Student: A lysine on the target, the translationally-controlled tumor protein homolog from Yarrowia lipolytica, meets both acidic and hydrophobic side chains of a 72-residue minibinder.

The target sequence is: MIIFKDVISNDEMCSDAFEPKVVDNVVYEVDCTMIQVAEGDVDIGANPSAEDAEEGVDSDVQTVNNVVHSFRLQSTGFDKKSYLTYLKGYMKSIKNYLAENKPEEVENFEKGAQAYAKKIVANFKDFDFYTGESMDPDGMVALLNYREDGTTPYLIFWKHGIKEEKI

The starting binder is: SEERRRLEISVMRRILRVLEAEPSEEALDELIEFVAEVDDGESFVLNVALVLLIFSDPQETKRRVREWLASQ

Here is the predicted structure of the unmutated complex.
Amino acid sequence: MIIFKDVISNDEMCSDAFEPKVVDNVVYEVDCTMIQVAEGDVDIGANPSAEDAEEGVDSDVQTVNNVVHSFRLQSTGFDKKSYLTYLKGYMKSIKNYLAENKPEEVENFEKGAQAYAKKIVANFKDFDFYTGESMDPDGMVALLNYREDGTTPYLIFWKHGIKEEKI
Amino acid sequence: SEERRRLEISVMRRILRVLEAEPSEEALDELIEFVAEVDDGESFVLNVALVLLIFSDPQETKRRVREWLASQ
């Protein structure tokens, strides 16, 4: 199994088990499914309360995104101004990482990321945002969108901000 | 529309003025926030300008902004 980790935060973001696909040579796109989990299995720090279960609370289920749940990705909010300011800092961090560790990838990264960011800017209202488990403010923010069918969620991870770890 | 085109020219001129002054990182962030506030997502020109401000070095951004202004 190959774990996809954020090069900045070291958070586990995804794995090859979810069949990530390289798109535009700059991102992984991961089709997601909505799954049902018991209330206590949702990674929000809450489980079915034993005190609430005195009144029969434990029949609750929640519908969650499978990748978000599996990797404990954390929902976060951005407006356009705050996202673009964050993105400037993030893109600089990845460029610096590549310059030190994978200098042959810098040109591909800059061209691909610039082209993909045009799509993000043009369609900003379509995206939801997720950090890794640590909520590192400098780390990767994954994007969530829906396929054209309107029902299939997919997550977007910056390929050059991922390090692969075989386990 | 002519109103949108005038806005685009005004914003692009401000971008150029800021970049010509060799701005701090804070001034660049403020410029990005200003353009993002004005841009409703329907302006191809302002969307491209935002991306240039995020990704490109200031010299390339100035060159492309000057080129666009000259074509207006």

What surrounds that lysine?

Tutor: It is K88, on a helical surface of the target. Binder helix 2 runs past it and target K81, while helix 3 reaches target L84, M91, K118 and V121. Every structure and outcome here reflects a computational prediction of the interface, with nothing measured at the bench.

Student: The first trial combines the binder substitutions L28F and V51M. L28, in helix 2, rests against target K88, and V51, in helix 3, against Q114, A117 and K118. What happens?

Tutor: The pair is predicted to be neutral, so the start remains the working design. Both new side chains keep those partners, and M51 also reaches target V121, while binder N47 shifts from V121 to K118. The extra bulk seems to fit without adding much.

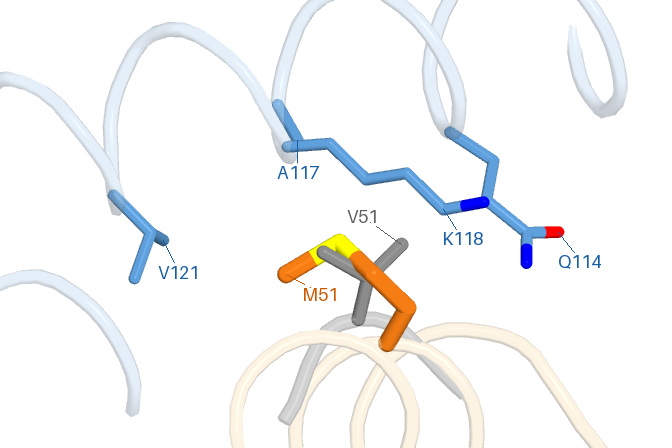
V51M is shown near target Q114, A117, K118 and V121, with the old side chain gray, the new one orange and target residues blue. The close-ups each come from a single predicted structure, whose polar contacts are dashed; the text follows the consensus of the predictions, so the two can differ.

Student: What about D39S? This loop aspartate forms a salt bridge and a backbone hydrogen bond with target K80.

Tutor: Predicted affinity is about the same, and D39 stays. Serine hydrogen-bonds to K80, which may make up for the lost charge pair.

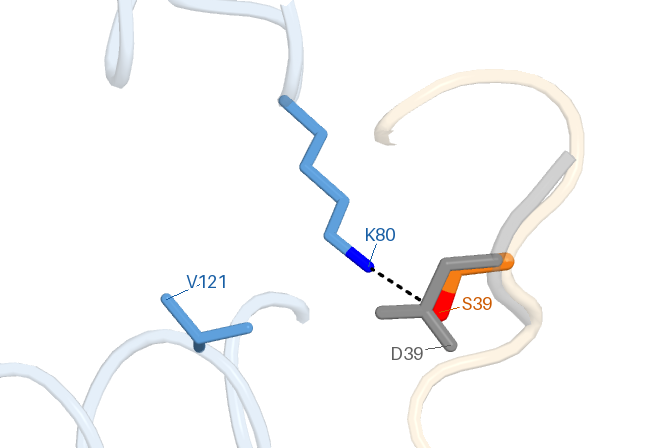
D39S is shown with target K80 and V121.

Student: E37, in helix 2, lies against target K81 and forms a salt bridge with it. How does E37W fare?

Tutor: It is predicted to impair binding severely and is dropped. The binder can't be placed reliably, so there are no new contacts to interpret. Perhaps the large indole ring is hard to accommodate beside K81.

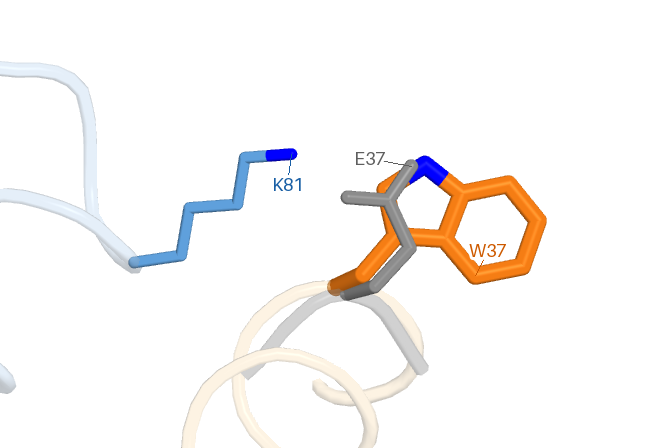
E37W is shown beside target K81.

Student: And A36W? That helix 2 alanine sits against target K80 and K81.

Tutor: This is computed to be strongly unfavorable, so alanine stays. Again the binding geometry is uncertain. A methyl group already reaches both lysines, which suggests there is too little room for tryptophan.

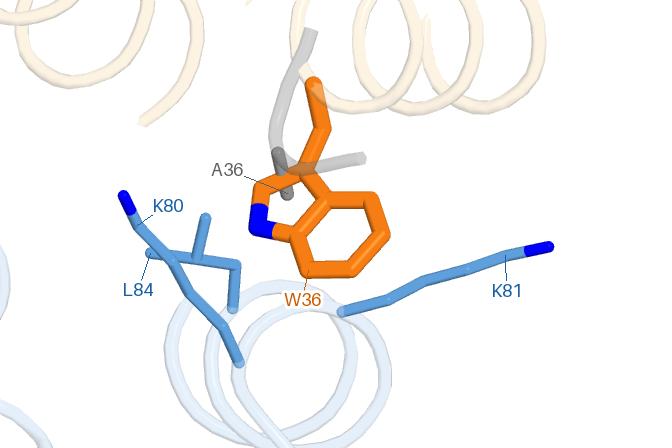
A36W appears with target K80, K81 and L84.

Student: V48, in helix 3, only grazes target K118. What does V48D do?

Tutor: It is expected to enhance affinity, and it enters the working design. D48 forms a salt bridge with K118. The likely gain comes from replacing a marginal hydrophobic contact with a carboxylate that complements the lysine's positive charge.

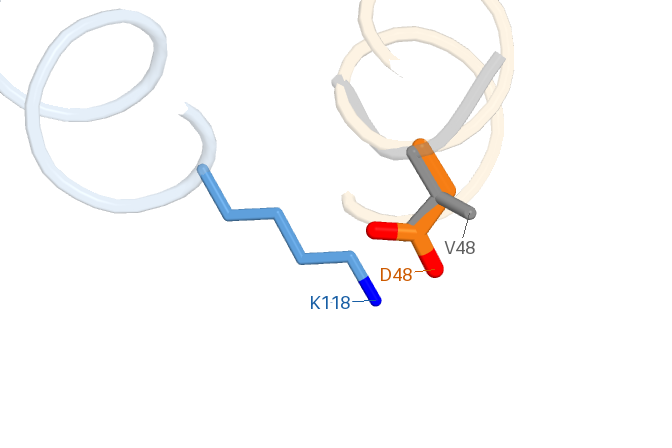
V48D is shown next to target K118.

Student: The next trial pairs L28E with E33K, both in helix 2. In the working design, L28 has no consistent target contact, and E33 leans on target K81.

Tutor: Predicted affinity increases greatly, and both substitutions are carried forward. E28 makes a salt bridge with target K88, while K33 still leans on K81. Elsewhere, binder L50 gains contact with target V121, and binder D29 leaves target T85. The new charge pair is the likeliest cause, though this trial alone can't separate the substitutions.

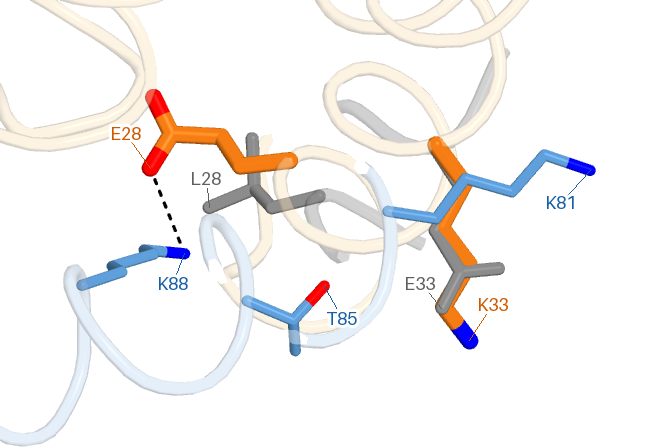
E33K and L28E are shown with target K81, T85 and K88.

Student: What of S10E with E25D? S10, in helix 1, has no regular partner on the target. E25, in helix 2, has a backbone hydrogen bond to target K88 and a salt bridge with K92.

Tutor: Together they are predicted to be neutral, and neither is kept. E10 doesn't engage the target. D25 retains both interactions and adds a salt bridge with K88, while binder D39 loses its backbone hydrogen bond to target K80. Since K88 already has acidic partners, another may add little.

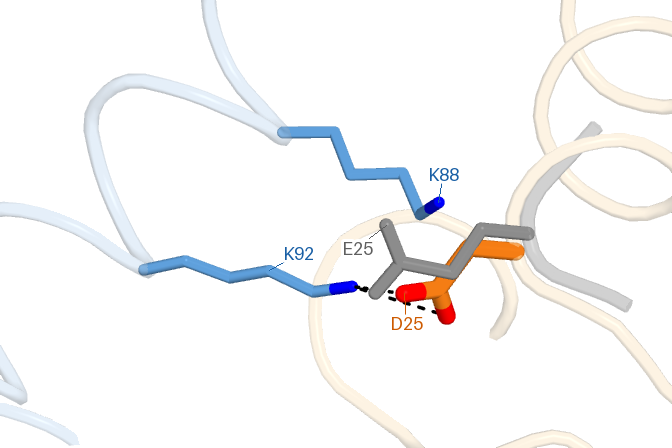
E25D is shown with target K88 and K92.

Student: Suppose E25D comes with E37Q instead. E25 has those same contacts, and E37 has its salt bridge with target K81.

Tutor: Expected affinity hardly moves, and the working design stands. D25 again pairs with target K88 and K92. Q37 lies along K81 and hydrogen-bonds to it, so a polar residue of similar size can apparently replace the charge. That points toward shape or bulk as tryptophan's problem there.

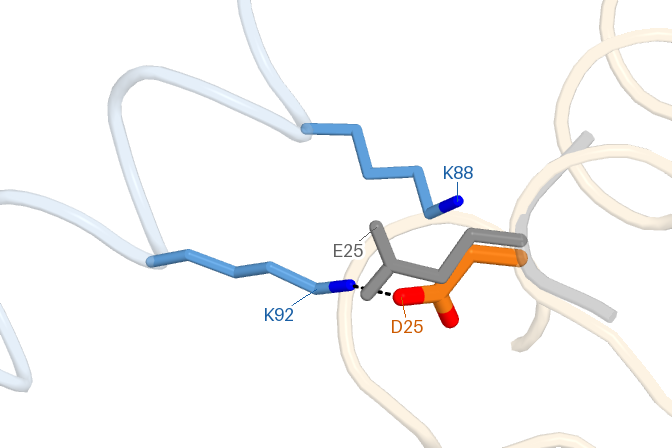
E25D from this pair appears beside target K88 and K92.

Student: A27 is in helix 2, with no persistent target contact. What does A27T change?

Tutor: It is computed to make little difference and isn't adopted. Threonine finds no partner either, which probably explains the result, although binder D29 regains contact with target T85.

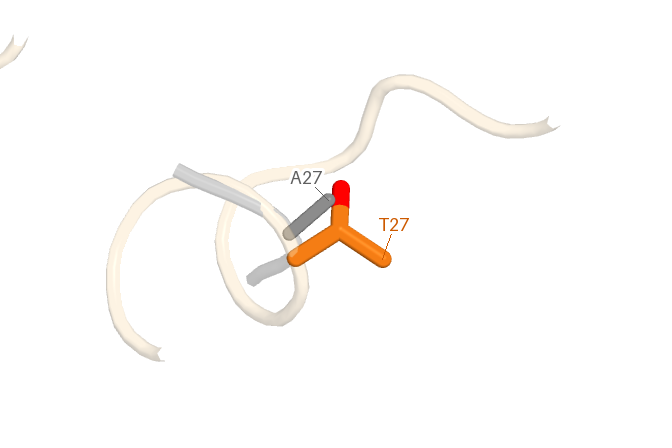
A27T is shown with no target residue near enough to draw.

Student: I32, also in helix 2, nestles against target L84 and K88. How about I32T?

Tutor: Predicted affinity decreases sharply, so isoleucine stays. T32 touches L84 but no longer K88. Binder D29 loses its salt bridge with K88, and binder A36 and D39 each lose a contact with target K80. Lysine has a hydrocarbon stem as well as a charged tip, and the smaller, more polar threonine probably covers that stem and L84 poorly.

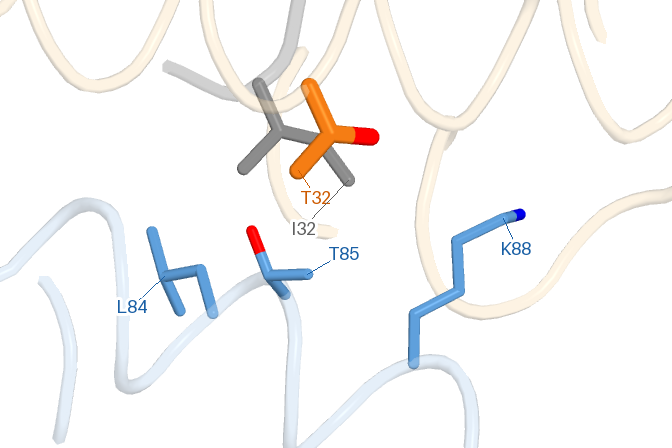
I32T is shown among target L84, T85 and K88.

Student: And R14Y, in helix 1, where the arginine makes no lasting contact with the target?

Tutor: That is predicted to be neutral and is left out. Tyrosine makes none either, consistent with a position outside the interface.

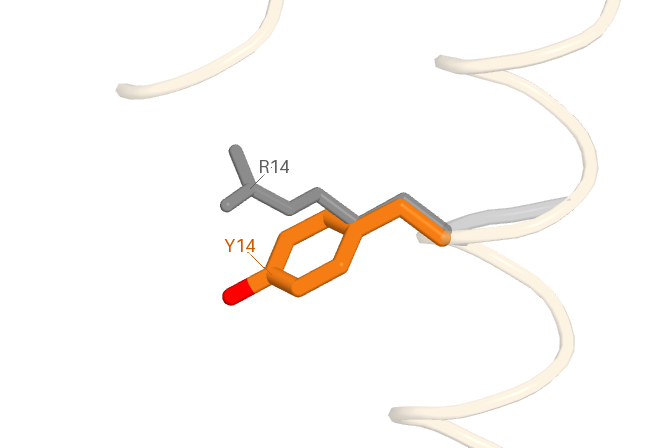
R14Y is shown without target residues, as none lies close enough.

Student: K33E restores the original glutamate in helix 2, where K33 rests on target K81. What follows?

Tutor: Predicted affinity is essentially unchanged, so K33 remains. E33 rests on K81 too, without a salt bridge, and the sign of the charge seems unimportant here. Because this variant retains E28, it indicates that L28E supplies the earlier pair's gain.

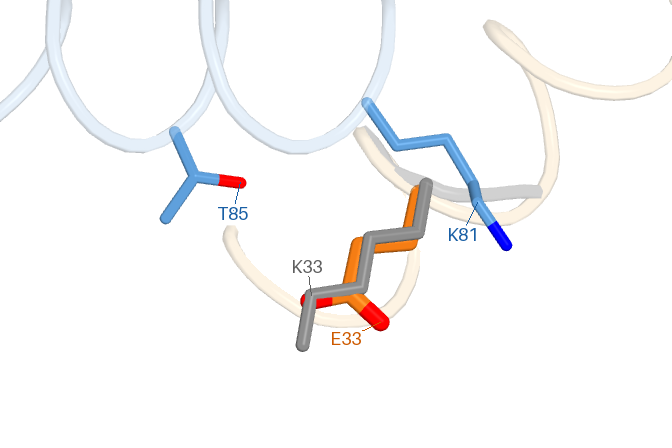
K33E appears with target K81 and T85.

Student: F44, in helix 3, has no stable contact with the target. What is the outcome of F44D?

Tutor: It is predicted to improve binding slightly and joins the working design. D44 forms a salt bridge with target K118, and binder N47 and D48 now press against that lysine, while binder V51 loses touch with target A117. The benefit may be small because D48 already pairs with K118.

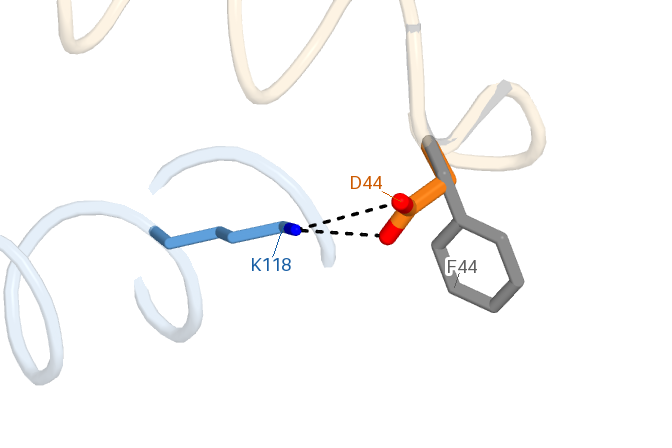
F44D is shown beside target K118.

Student: What about S56G, at a loop serine with no settled target partner?

Tutor: The computed effect is negligible, and serine stays. Glycine has no partner either. Binder E28 and D29 pick up contacts with target K88 and T85, respectively, but these apparently count for little.

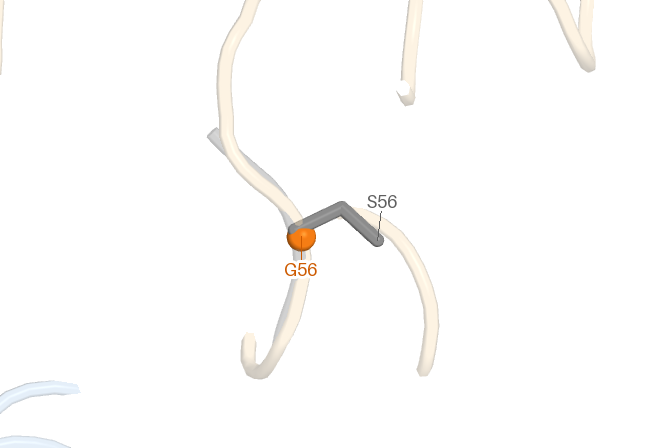
S56G is shown with no target residue within drawing range.

Student: How does E25D do alone? In the current working design, E25 in helix 2 has just its salt bridge with target K92.

Tutor: By itself it is also predicted to be neutral, so E25 is retained. D25 bridges to target K88 and K92 and makes a backbone hydrogen bond to K88. Either acid seems to serve, and added contacts need not raise predicted affinity.

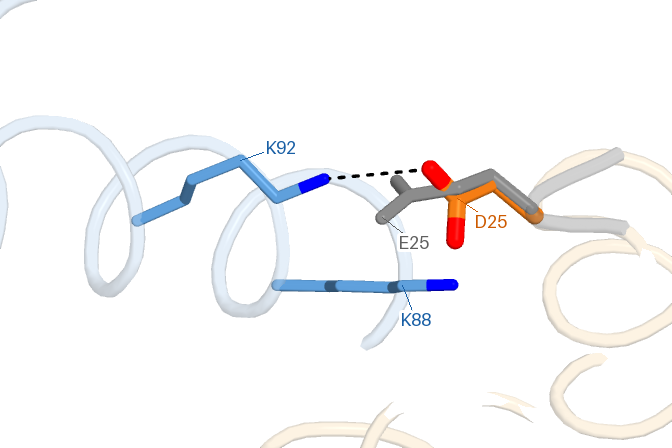
E25D alone is shown with target K88 and K92.

Student: Now take D48H with S56Q. D48, in helix 3, lies against target K118 and pairs with its charge, while loop residue S56 has no steady partner.

Tutor: The combination is expected to reduce affinity and is set aside. H48 only brushes K118, and Q56 hydrogen-bonds to target Q114. Binder D40 gains a salt bridge with target K125 as binder D39 loses its own with K80. Removing the acid at 48 is the probable cause, in keeping with V48D, but this trial doesn't isolate it.

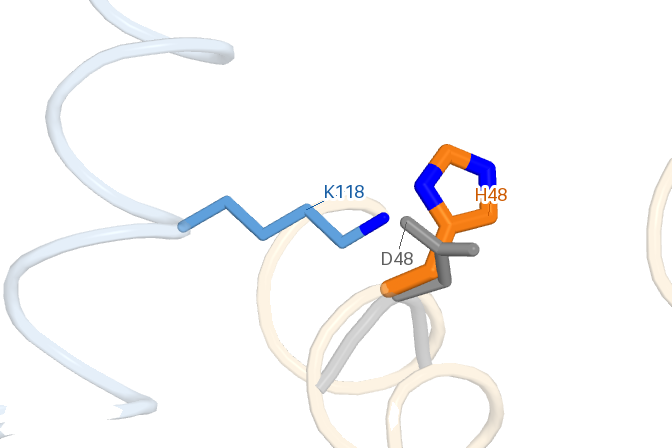
D48H appears next to target K118.

Student: What happens with N47E and V51E in helix 3? N47 touches target K118, V121 and A122, and V51 touches Q114 and K118.

Tutor: They are predicted to be highly deleterious, and neither is kept. E47 retains only A122, and E51 only K118. The salt bridges from binder E37 to target K81 and from binder D44 to target K118 also disappear. These positions may need close packing more than charge, and more acids could repel D44 and D48. Either substitution, or both, could be responsible.

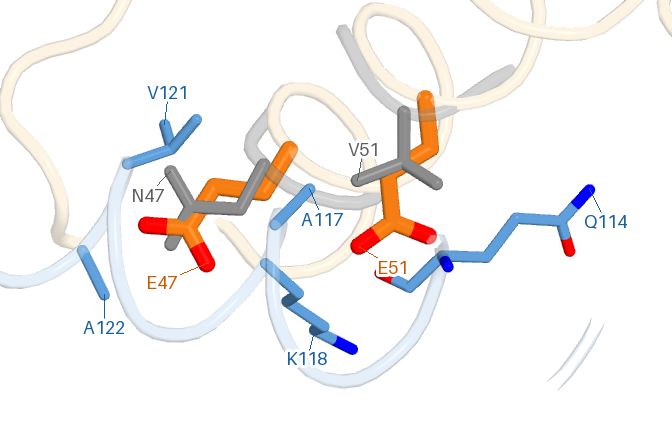
N47E and V51E are shown with target Q114, A117, K118, V121 and A122.

Student: L50, in helix 3, sits against target L84 and V121. How does L50M compare?

Tutor: It is computed to be unfavorable, so leucine stays. M50 keeps both partners and also reaches target K80, but binder D39 loses its backbone hydrogen bond to K80, and binder N47 and D48 no longer press on target K118. Branched leucine may seat the helix better than flexible methionine, though the contacts don't settle it.

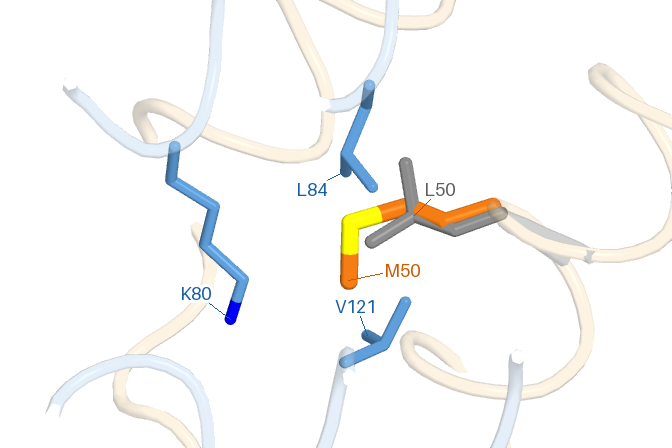
L50M is shown among target K80, L84 and V121.

Student: And D44E, lengthening the helix 3 acid that pairs with target K118?

Tutor: Predicted affinity holds about level, and D44 is retained. E44 preserves the salt bridge and lies against K118, while binder N47 and D48 lose their packing there. The charge seems to matter more than the length.

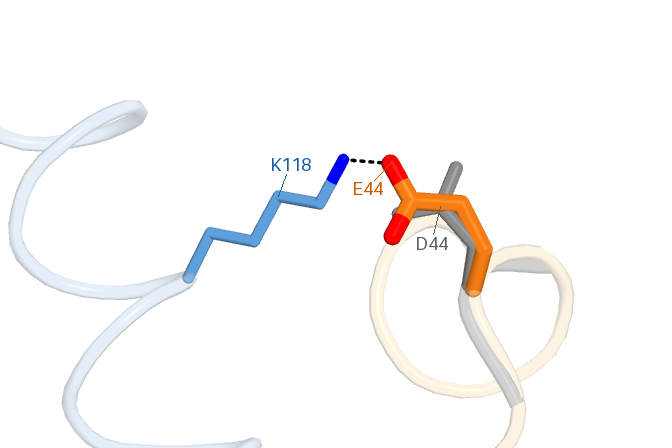
D44E appears beside target K118.

Student: Which design comes out best overall?

Tutor: The working design carrying L28E, E33K, F44D and V48D. It is predicted to bind far better than the start, and its interface is modelled with confidence.

Its sequence is: SEERRRLEISVMRRILRVLEAEPSEEAEDELIKFVAEVDDGESDVLNDALVLLIFSDPQETKRRVREWLASQ

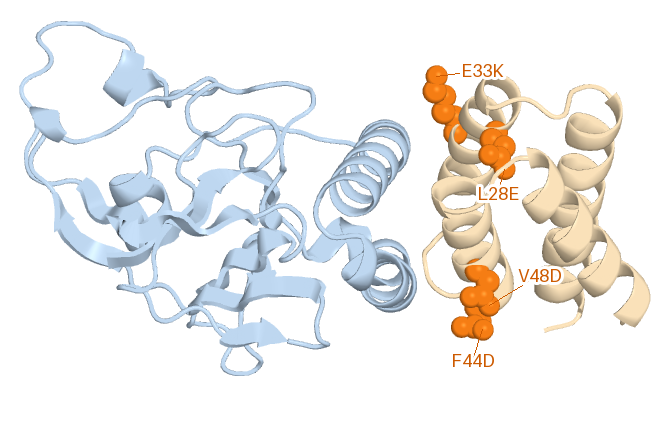
The whole final complex is shown with the target pale blue, the binder pale orange and side chains that differ from the start as orange spheres.

Student: So what does this target want from a binder?

Tutor: The predictions favor a hydrophobic center bordered by acids that meet the target's lysines. In the center, they prefer isoleucine to threonine at binder position 32, against target L84 and K88, and leucine to methionine at 50, against L84 and V121. Binder I54 and F55 extend that surface over target L87, M91 and A117, though no trial varies them.

Around it, they favor glutamate at binder position 28 for target K88, aspartate at 48 for K118 and, more modestly, either acid at 44 for that same lysine. Other binder positions look more tolerant: 25 takes either acid near target K92, 33 takes either charge, and 37 and 39 accept glutamine and serine, which hydrogen-bond to target K81 and K80. The substitutions at 10, 14 and 27, and glycine at 56, offer no predicted gain.

The predictions argue against tryptophan at binder positions 36 and 37, against making 47 and 51 acidic together and, less certainly, against giving up the acid at 48. Added negative charge is expected to help where a previously idle position can reach a lysine while the existing packing stays largely intact.